Mutations in a minibinder against Streptococcus arsenate reductase

The target was arsenate reductase from Streptococcus.

Target sequence: MLTIYFGNSSKEQEKYEQFFDAHHIEYQKRLADKMGRRQLMALLAQTPDCFEILSPALLKYKRSRRFHFNQLLDLILVRPSRYLRLPIVIANDMVYAGVTLEDLRIFLPRDEKRRHYQELLSKE

Starting binder: GLVLKLEDGDISVYIRLISPSEYRILVKRKDEDGEEYLDERYEILLDPNIEFDEEDRKHIVLFAANLVKSNDKVDLKPTKEDIFAQ

Modelled complex:
Amino acid sequence: MLTIYFGNSSKEQEKYEQFFDAHHIEYQKRLADKMGRRQLMALLAQTPDCFEILSPALLKYKRSRRFHFNQLLDLILVRPSRYLRLPIVIANDMVYAGVTLEDLRIFLPRDEKRRHYQELLSKE
Amino acid sequence: GLVLKLEDGDISVYIRLISPSEYRILVKRKDEDGEEYLDERYEILLDPNIEFDEEDRKHIVLFAANLVKSNDKVDLKPTKEDIFAQ
Repeated sequence: MLTIYFGNSSKEQEKYEQFFDAHHIEYQKRLADKMGRRQLMALLAQTPDCFEILSPALLKYKRSRRFHFNQLLDLILVRPSRYLRLPIVIANDMVYAGVTLEDLRIFLPRDEKRRHYQELLSKE
Repeated sequence: GLVLKLEDGDISVYIRLISPSEYRILVKRKDEDGEEYLDERYEILLDPNIEFDEEDRKHIVLFAANLVKSNDKVDLKPTKEDIFAQ
């Protein structure tokens, strides 16, 4: 099961959900703009370079190394859809930001890809 | 005080109670001789009015460790000139 954070475009959201449904991928969807403080902290903690999932406007915090942690969180939480590179997928303890429709095949089960390929060969 | 610590090679990141109600993330490094020193470039303050449970504190330390690792790709060896260049 994976978790996906969506922005405000319902039309784009439908395309991702159709992919997950078509490939029987269990997922939990969340709206980024409803993100809580604890969810944001967990997200930032799971990312080897958390500023890669954030807007370039926040790079000043990375470079300064001097800030109030709670003020940074509060800034992002004012409008997560503005400060996060959405959609963000969390799968297998890995965080992927700015995930495109082409990237979604990363999340296909290895066994399902193998079985599907073998089924295609047998139906020649 | 409360110490929650994460180490990664020559770098230690931990949370320390520095007054009755103030927590701060501290970053320690090792110099060429293996002696530890405080990296004063990092000043990451935690709001004492927000209660952090143990899982929250773990996430905060991991965030700080990742921030340090990301910046270390740029410059890992402080000098007196680097210290005073602020």

None of these binders was made or assayed; structures and outcomes alike are predictions.

Step 1. The binder mutation Asp53Gln ranked lower than the parent sequence, meaning the best design so far, and was dropped. Asp53, in a loop, had formed a salt bridge with target Arg38. Glutamine is polar but uncharged, so losing that pairing probably accounted for the decline.

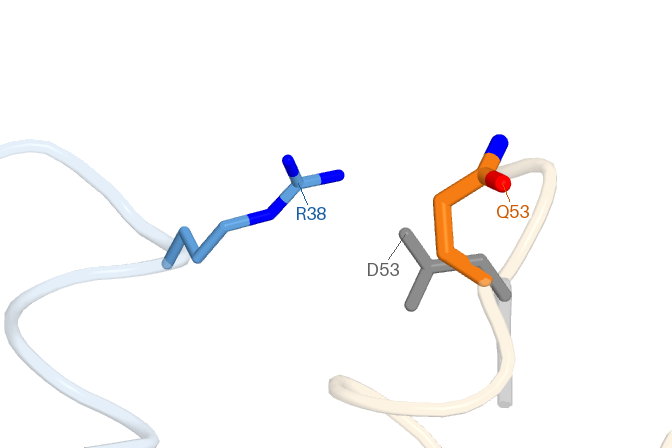
Asp53Gln beside target Arg38, with the old side chain in gray, the new one in orange and the target in blue. Only one of the repeated predictions is pictured each time, with dashes for its possible hydrogen bonds; the text follows the consensus of the predictions, so the two can differ.

Step 2. Leu67Phe, in the binder's first helix, also ranked lower and was not kept. Leu67 had rested against target Phe51, Lys62 and Phe67. The variant could not be placed reliably on the target, and the old contacts did not explain why another hydrophobic residue fared worse in this parent sequence.

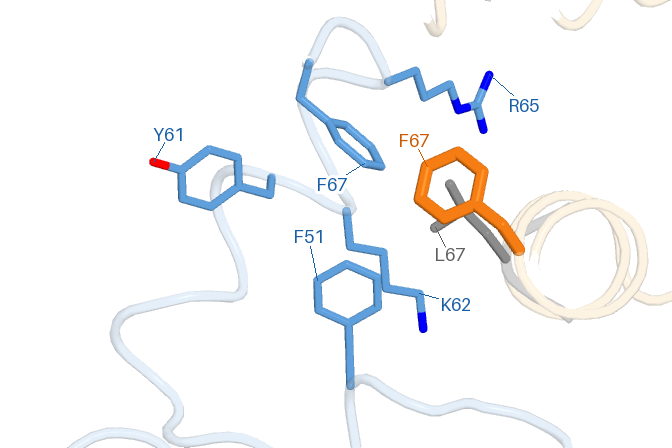
Binder Leu67Phe among target Phe51, Tyr61, Lys62, Arg65 and Phe67.

Step 3. Ile44Thr, Phe63Gly and Ser70Val together ranked far lower. Ile44, on the fourth strand, had touched target Phe67. On the helix, Phe63 had nestled among target Leu44, Cys50, Phe67 and Phe69, while Ser70 had hydrogen-bonded to target Asp49 and Lys62. Hydrophobic bulk and a bonding hydroxyl disappeared at once, so no single loss could be blamed.

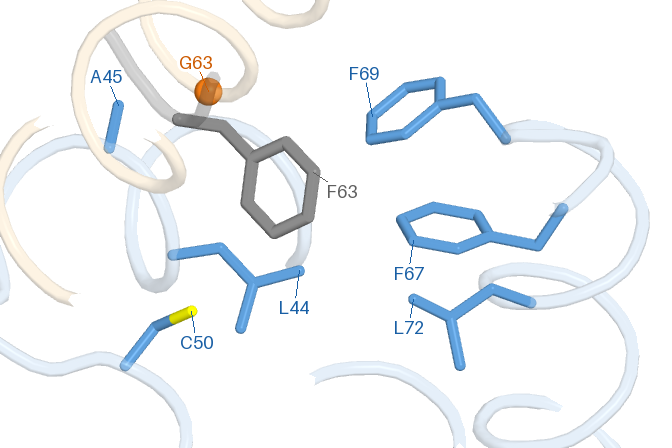
Phe63Gly, laid onto the earlier design's pose, with target Leu44, Cys50, Phe67 and Phe69.

Step 4. Glu51Lys left the ranking about level, and the parent sequence stayed. Neither side chain made a lasting contact with the target, which may be why this loop position tolerated a reversal of charge.

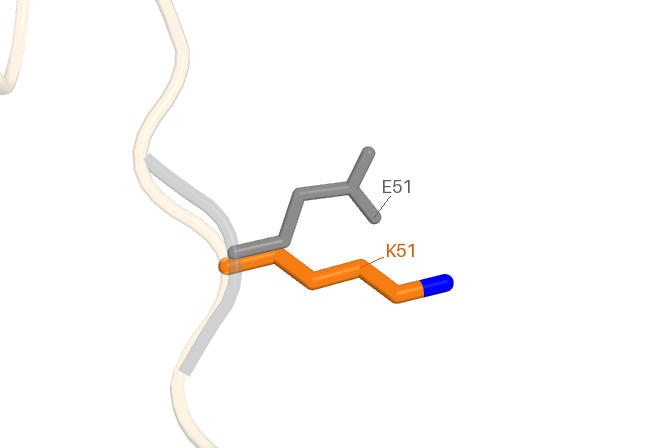
Glu51Lys, with no target residue near enough to draw.

Step 5. With Leu45Val and Gln86Ser, the design ranked lower. Leu45 had paired its backbone with target Phe67 and Phe69 and leaned on target His68, whereas the terminal Gln86 had no stable contact. Valine can make the same backbone bonds, so its shorter reach was a plausible cause, though it was not tried alone.

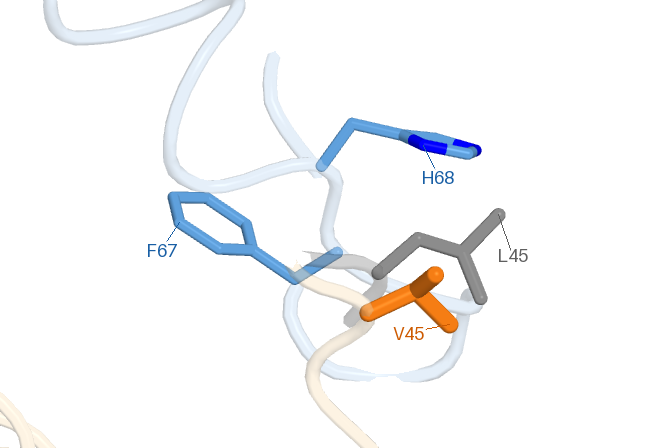
Leu45Val next to target Phe67 and His68.

Step 6. Leu76Val ranked higher and became part of the parent sequence. Neither residue at this loop position engaged the target consistently, but the neighboring binder Asp75 gained a salt bridge to target Arg65. The benefit may therefore have been indirect, through a change in how the loop sat.

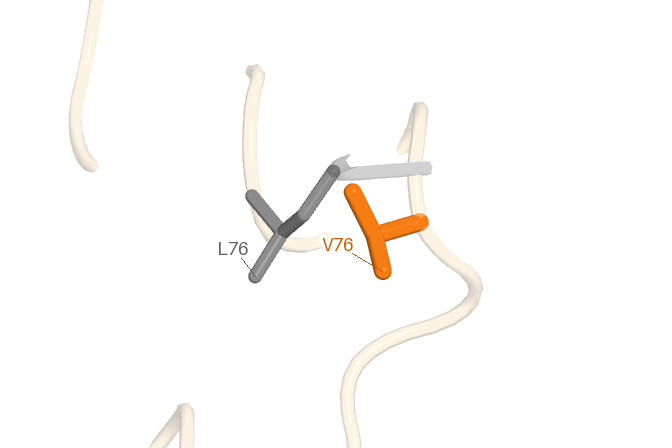
Leu76Val, with the old binder laid onto the new pose and no target residue near enough to draw.

Step 7. The pair Ile60Ser and Asn66Phe ranked far lower. On the helix, Ile60 had covered target Met41 and Phe69, and Asn66 had hydrogen-bonded to the backbone of target Ala45 and Thr47 while touching Pro48. Serine offers little hydrophobic surface and a phenyl ring cannot make those bonds, so either mutation could have hurt.

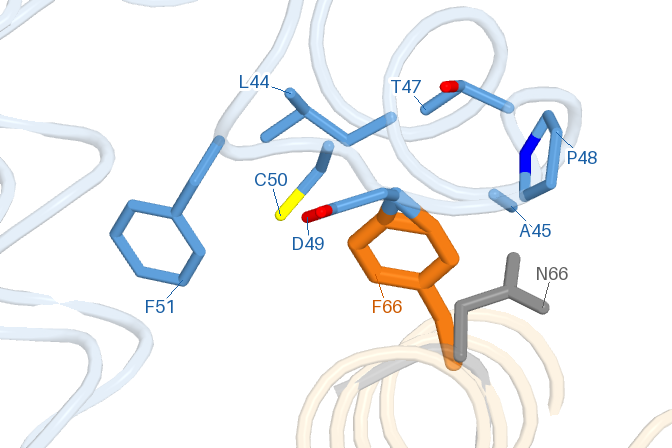
Asn66Phe near target Ala45, Thr47, Pro48 and their neighbors.

Step 8. Asn66Met with Asn71Glu likewise ranked far lower. Both helix asparagines had bonded to the target's backbone, Asn71 at Lys62. An asparagine amide can donate hydrogen bonds, whereas the side chains of methionine and charged glutamate cannot. That difference may have mattered at either site.

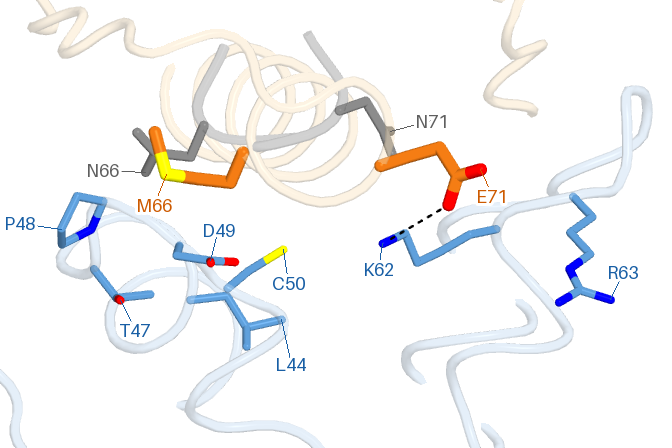
Asn66Met and Asn71Glu with target residues including Thr47, Pro48, Lys62 and Arg63.

Step 9. Phe63Leu alone sent the design far lower in the ranking. In this parent sequence, the ring had contacted target Leu44, Cys50, Phe51, Phe67 and Phe69. Since leucine is also hydrophobic, this patch seemed to need the size or flat aromatic face of phenylalanine.

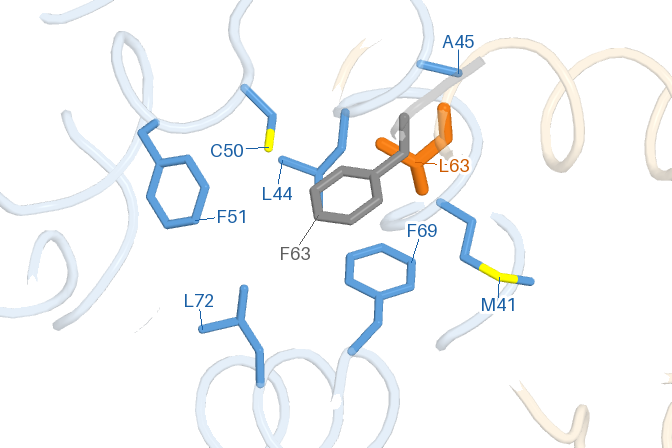
Phe63Leu among target Leu44, Cys50, Phe51, Phe69 and nearby residues.

Step 10. Combining Leu45Ala, Phe63Met and Asp75His gave a far lower rank. The mutations shortened the side chain beside target His68, took the ring out of the hydrophobic patch and removed the acid paired with target Arg65. The result agreed with a need for Phe63, without isolating it.

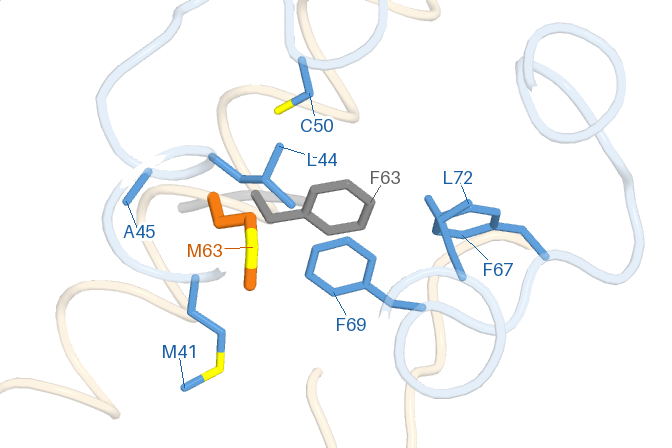
Phe63Met facing target residues including Leu44, Cys50, Phe67 and Phe69.

Step 11. Leu45Glu ranked far lower, and no dependable bound arrangement emerged. Glutamate retains the backbone groups that had paired with target Phe67 and Phe69, so the side chain was the likely cause. Leucine's nonpolar bulk against target His68 may have sheltered and steadied that pairing.

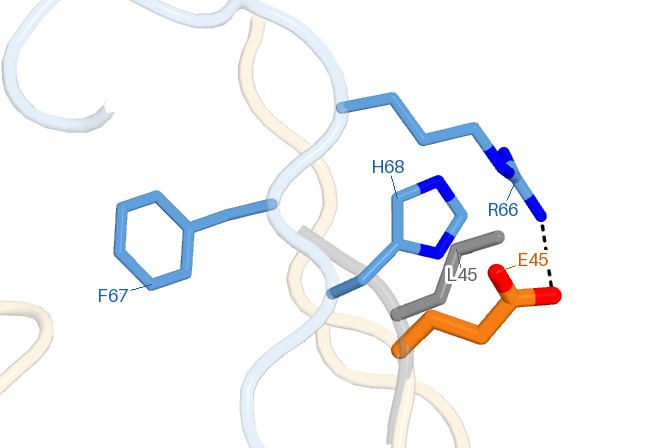
Leu45Glu alongside target Arg66, Phe67 and His68.

Step 12. Ile60Val, Leu62Trp and Asn71Trp, all on the helix, ranked far lower as a set. Valine trimmed the group that had met target Met41 and Phe69. Large indole rings replaced the leucine beside target Ala45 and the asparagine at target Lys62. Lost packing and crowding were both possible causes.

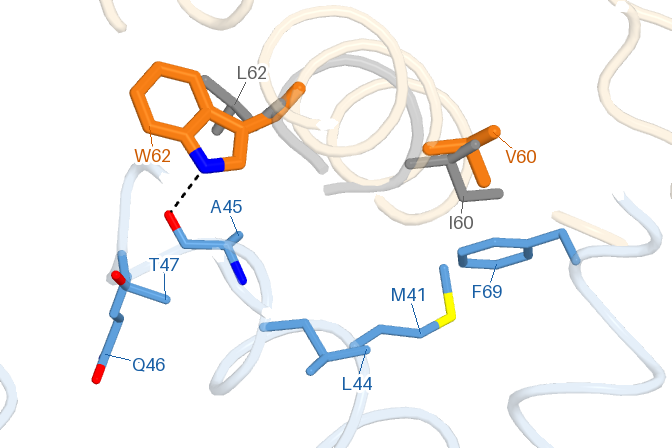
Leu62Trp and Ile60Val with target Met41, Ala45, Phe69 and surrounding residues.

Step 13. Asp39Lys, His59Leu and Asp75Thr ranked higher, and all three were carried forward. On the helix, Leu59 met target Met41, Ala42 and Ala45 as histidine had, and perhaps suited that nonpolar surface better. Strand position 39 had no lasting contact before or after. Thr75 gave up the salt bridge to target Arg65, but binder Glu40 gained one, and binder Arg41 no longer held its positive charge close to that arginine. Binder Asn66 also gained a bond to the backbone of target Leu44. The credit could not be assigned to one mutation.

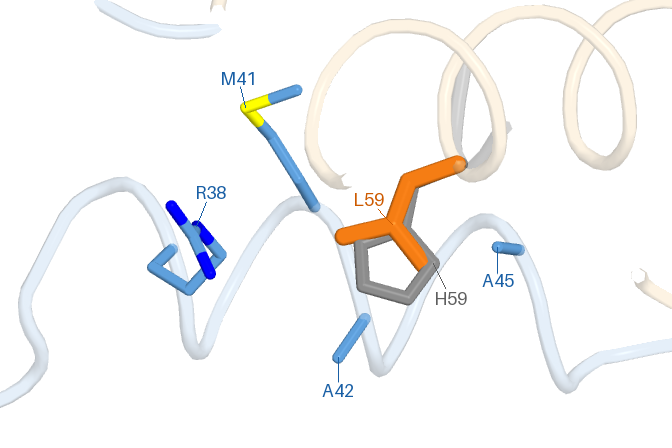
His59Leu against target Arg38, Met41, Ala42 and Ala45.

Step 14. The strand mutations Arg41Gln, Glu43Trp and Ile44Trp ranked far below the new parent sequence. Arg41 had only grazed target Arg65, and Ile44 had lain against target Phe69. Glu43 had paired its backbone with target Arg65 and Phe67 and formed a salt bridge with Arg66. Losing that charge, or forcing two bulky rings onto the strand, may have upset the pairing.

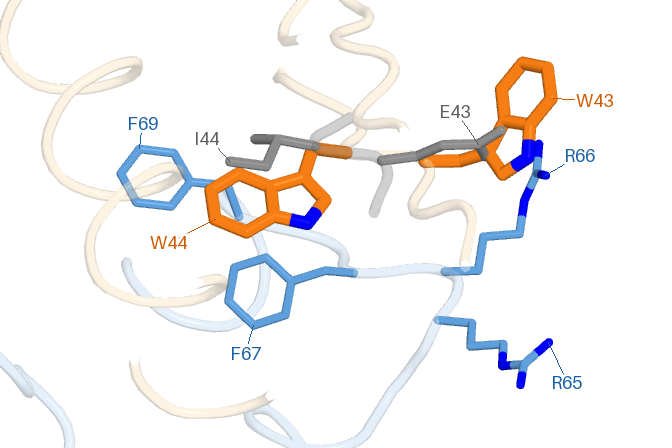
Glu43Trp and Ile44Trp beside target Arg65, Arg66, Phe67 and Phe69.

Step 15. A variant carrying Ile60Tyr, Leu62Val and Asn71Glu ranked far lower. Tyrosine might have crowded target Met41 and Phe69, valine might have fallen short of target Ala45, and glutamate could not donate a hydrogen bond to the backbone of target Lys62. Their effects could not be separated.

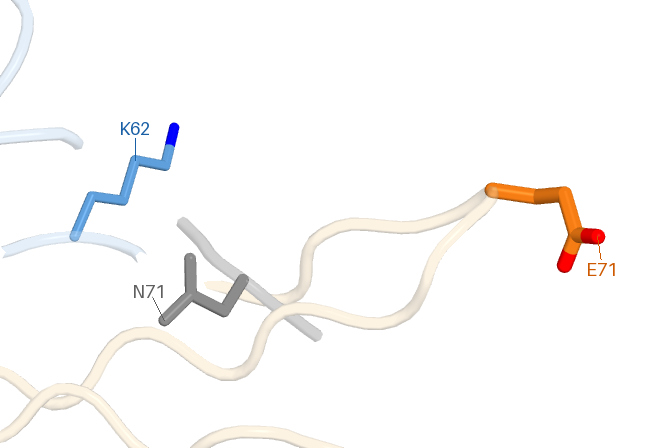
Asn71Glu, laid onto the earlier design's pose, near target Lys62.

Step 16. Leu46Gly and Lys77Thr, both in loops, ranked far lower. Leu46 had pressed against target Phe69 just beyond the paired strand, while Lys77 had merely brushed target Gln46 and Asp93. Glycine removes packing and loosens the backbone, making it the likelier, though unproven, cause.

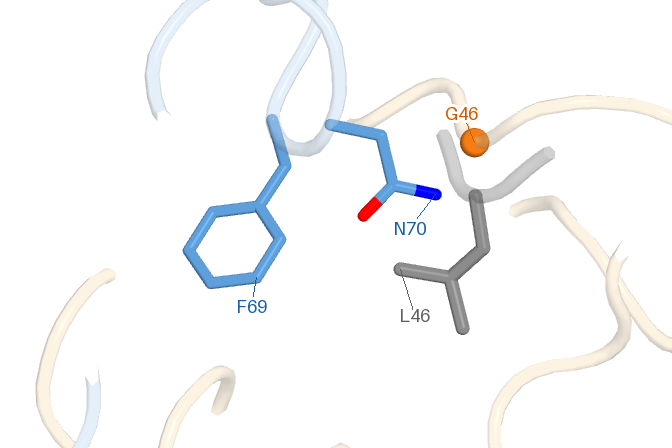
Leu46Gly next to target Phe69 and Asn70.

Step 17. On its own, Phe63His ranked far lower. Phe63 had been surrounded by target Leu44, Cys50, Phe69 and Leu72. Histidine keeps a flat ring but is smaller and more polar. Taken with step 9, this suggested that the site needed both size and hydrophobicity.

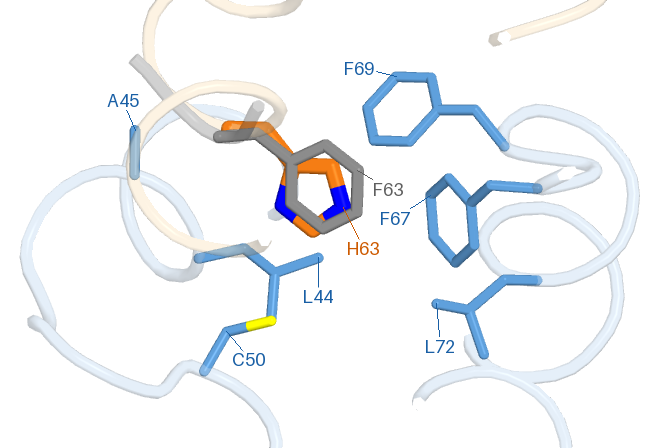
Phe63His among target Leu44, Ala45, Cys50, Phe67, Phe69 and Leu72.

Step 18. Leu67Phe with Thr75Asp ranked higher, and both were kept. Binder Leu67 had by then contacted only target Phe67, whereas the new ring also reached target Phe51 and Lys62. Binder Leu45 gained packing with target Arg66, and binder Phe63 with target Phe67. The restored Asp75 made no persistent contact. Because Leu67Phe had ranked lower in step 2, also with Asp75 present, its value apparently depended on the mutations acquired since, although this step did not isolate it.

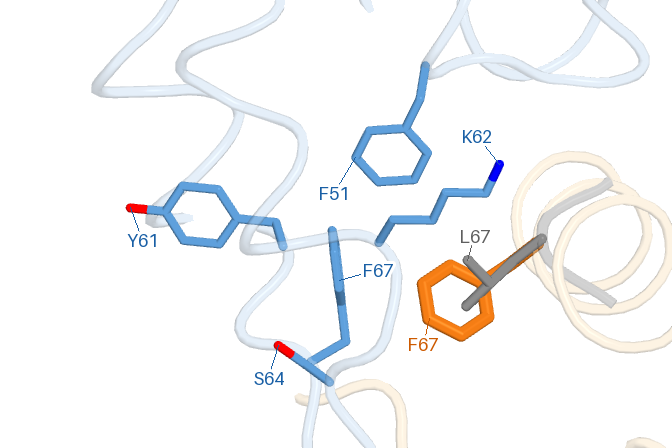
Binder Leu67Phe among target Phe51, Tyr61, Lys62, Ser64 and Phe67.

Step 19. Asn71Trp ranked far lower and was discarded. Tryptophan preserved both the packing against target Lys62 and the hydrogen bond to its backbone, but binder Ser70 lost its own bond to that lysine. The larger ring may have disturbed its neighbor, though the contacts only partly explained so large a drop.

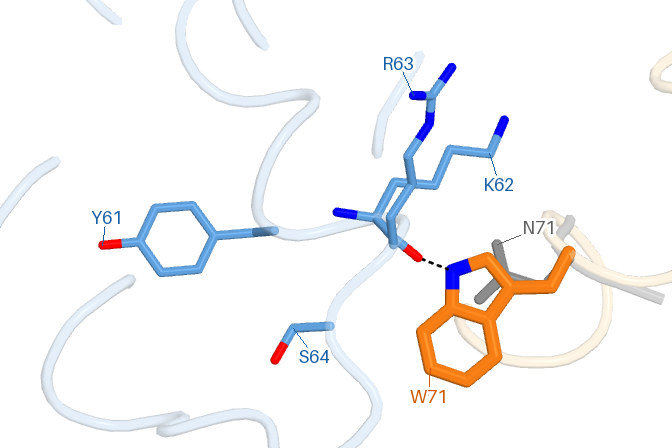
Asn71Trp beside target Tyr61, Lys62, Arg63 and Ser64.

The best design overall came from step 18. It ranked far higher than the starting binder, had a confidently predicted interface, and carried Asp39Lys, His59Leu, Leu67Phe and Leu76Val.

Final binder: GLVLKLEDGDISVYIRLISPSEYRILVKRKDEDGEEYLKERYEILLDPNIEFDEEDRKLIVLFAANFVKSNDKVDVKPTKEDIFAQ

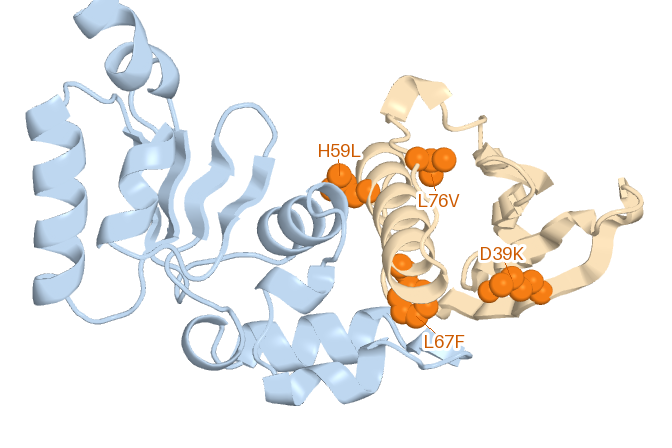
The whole final complex, with the target in pale blue, the binder in pale orange and side chains that differ from the start as orange spheres.

The predictions favored a binder that paired a strand with target residues 65 to 69 and laid a helix across the adjoining hydrophobic surface. On the strand, binder Glu43 and Leu45 supplied the backbone bonds, with leucine preferred over glutamate at 45, while Ile44 and the following loop's Leu46 covered target Phe69. On the helix, Phe63 was the clearest requirement, since neither leucine nor histidine could replace it. The best design had medium-sized aliphatic residues at binder positions 59, 60 and 62, over target Met41, Ala42 and Ala45. Phenylalanine at binder position 67 was favored only in the later sequence.

Around that core, the predictions favored compact hydrogen-bonding side chains at binder Asn66, Ser70 and Asn71, and acids facing the target's arginines: Glu40 at Arg65, Glu43 at Arg66 and Asp56 at Arg38. Aspartate was also preferred over glutamine at binder position 53. The changes to avoid were smaller or more polar residues at 45 and 63 and tryptophan at 71. Glycine at 46, tryptophans on the strand and replacements of Ile60 or Asn66 also appeared unfavorable, though each was seen only alongside other mutations.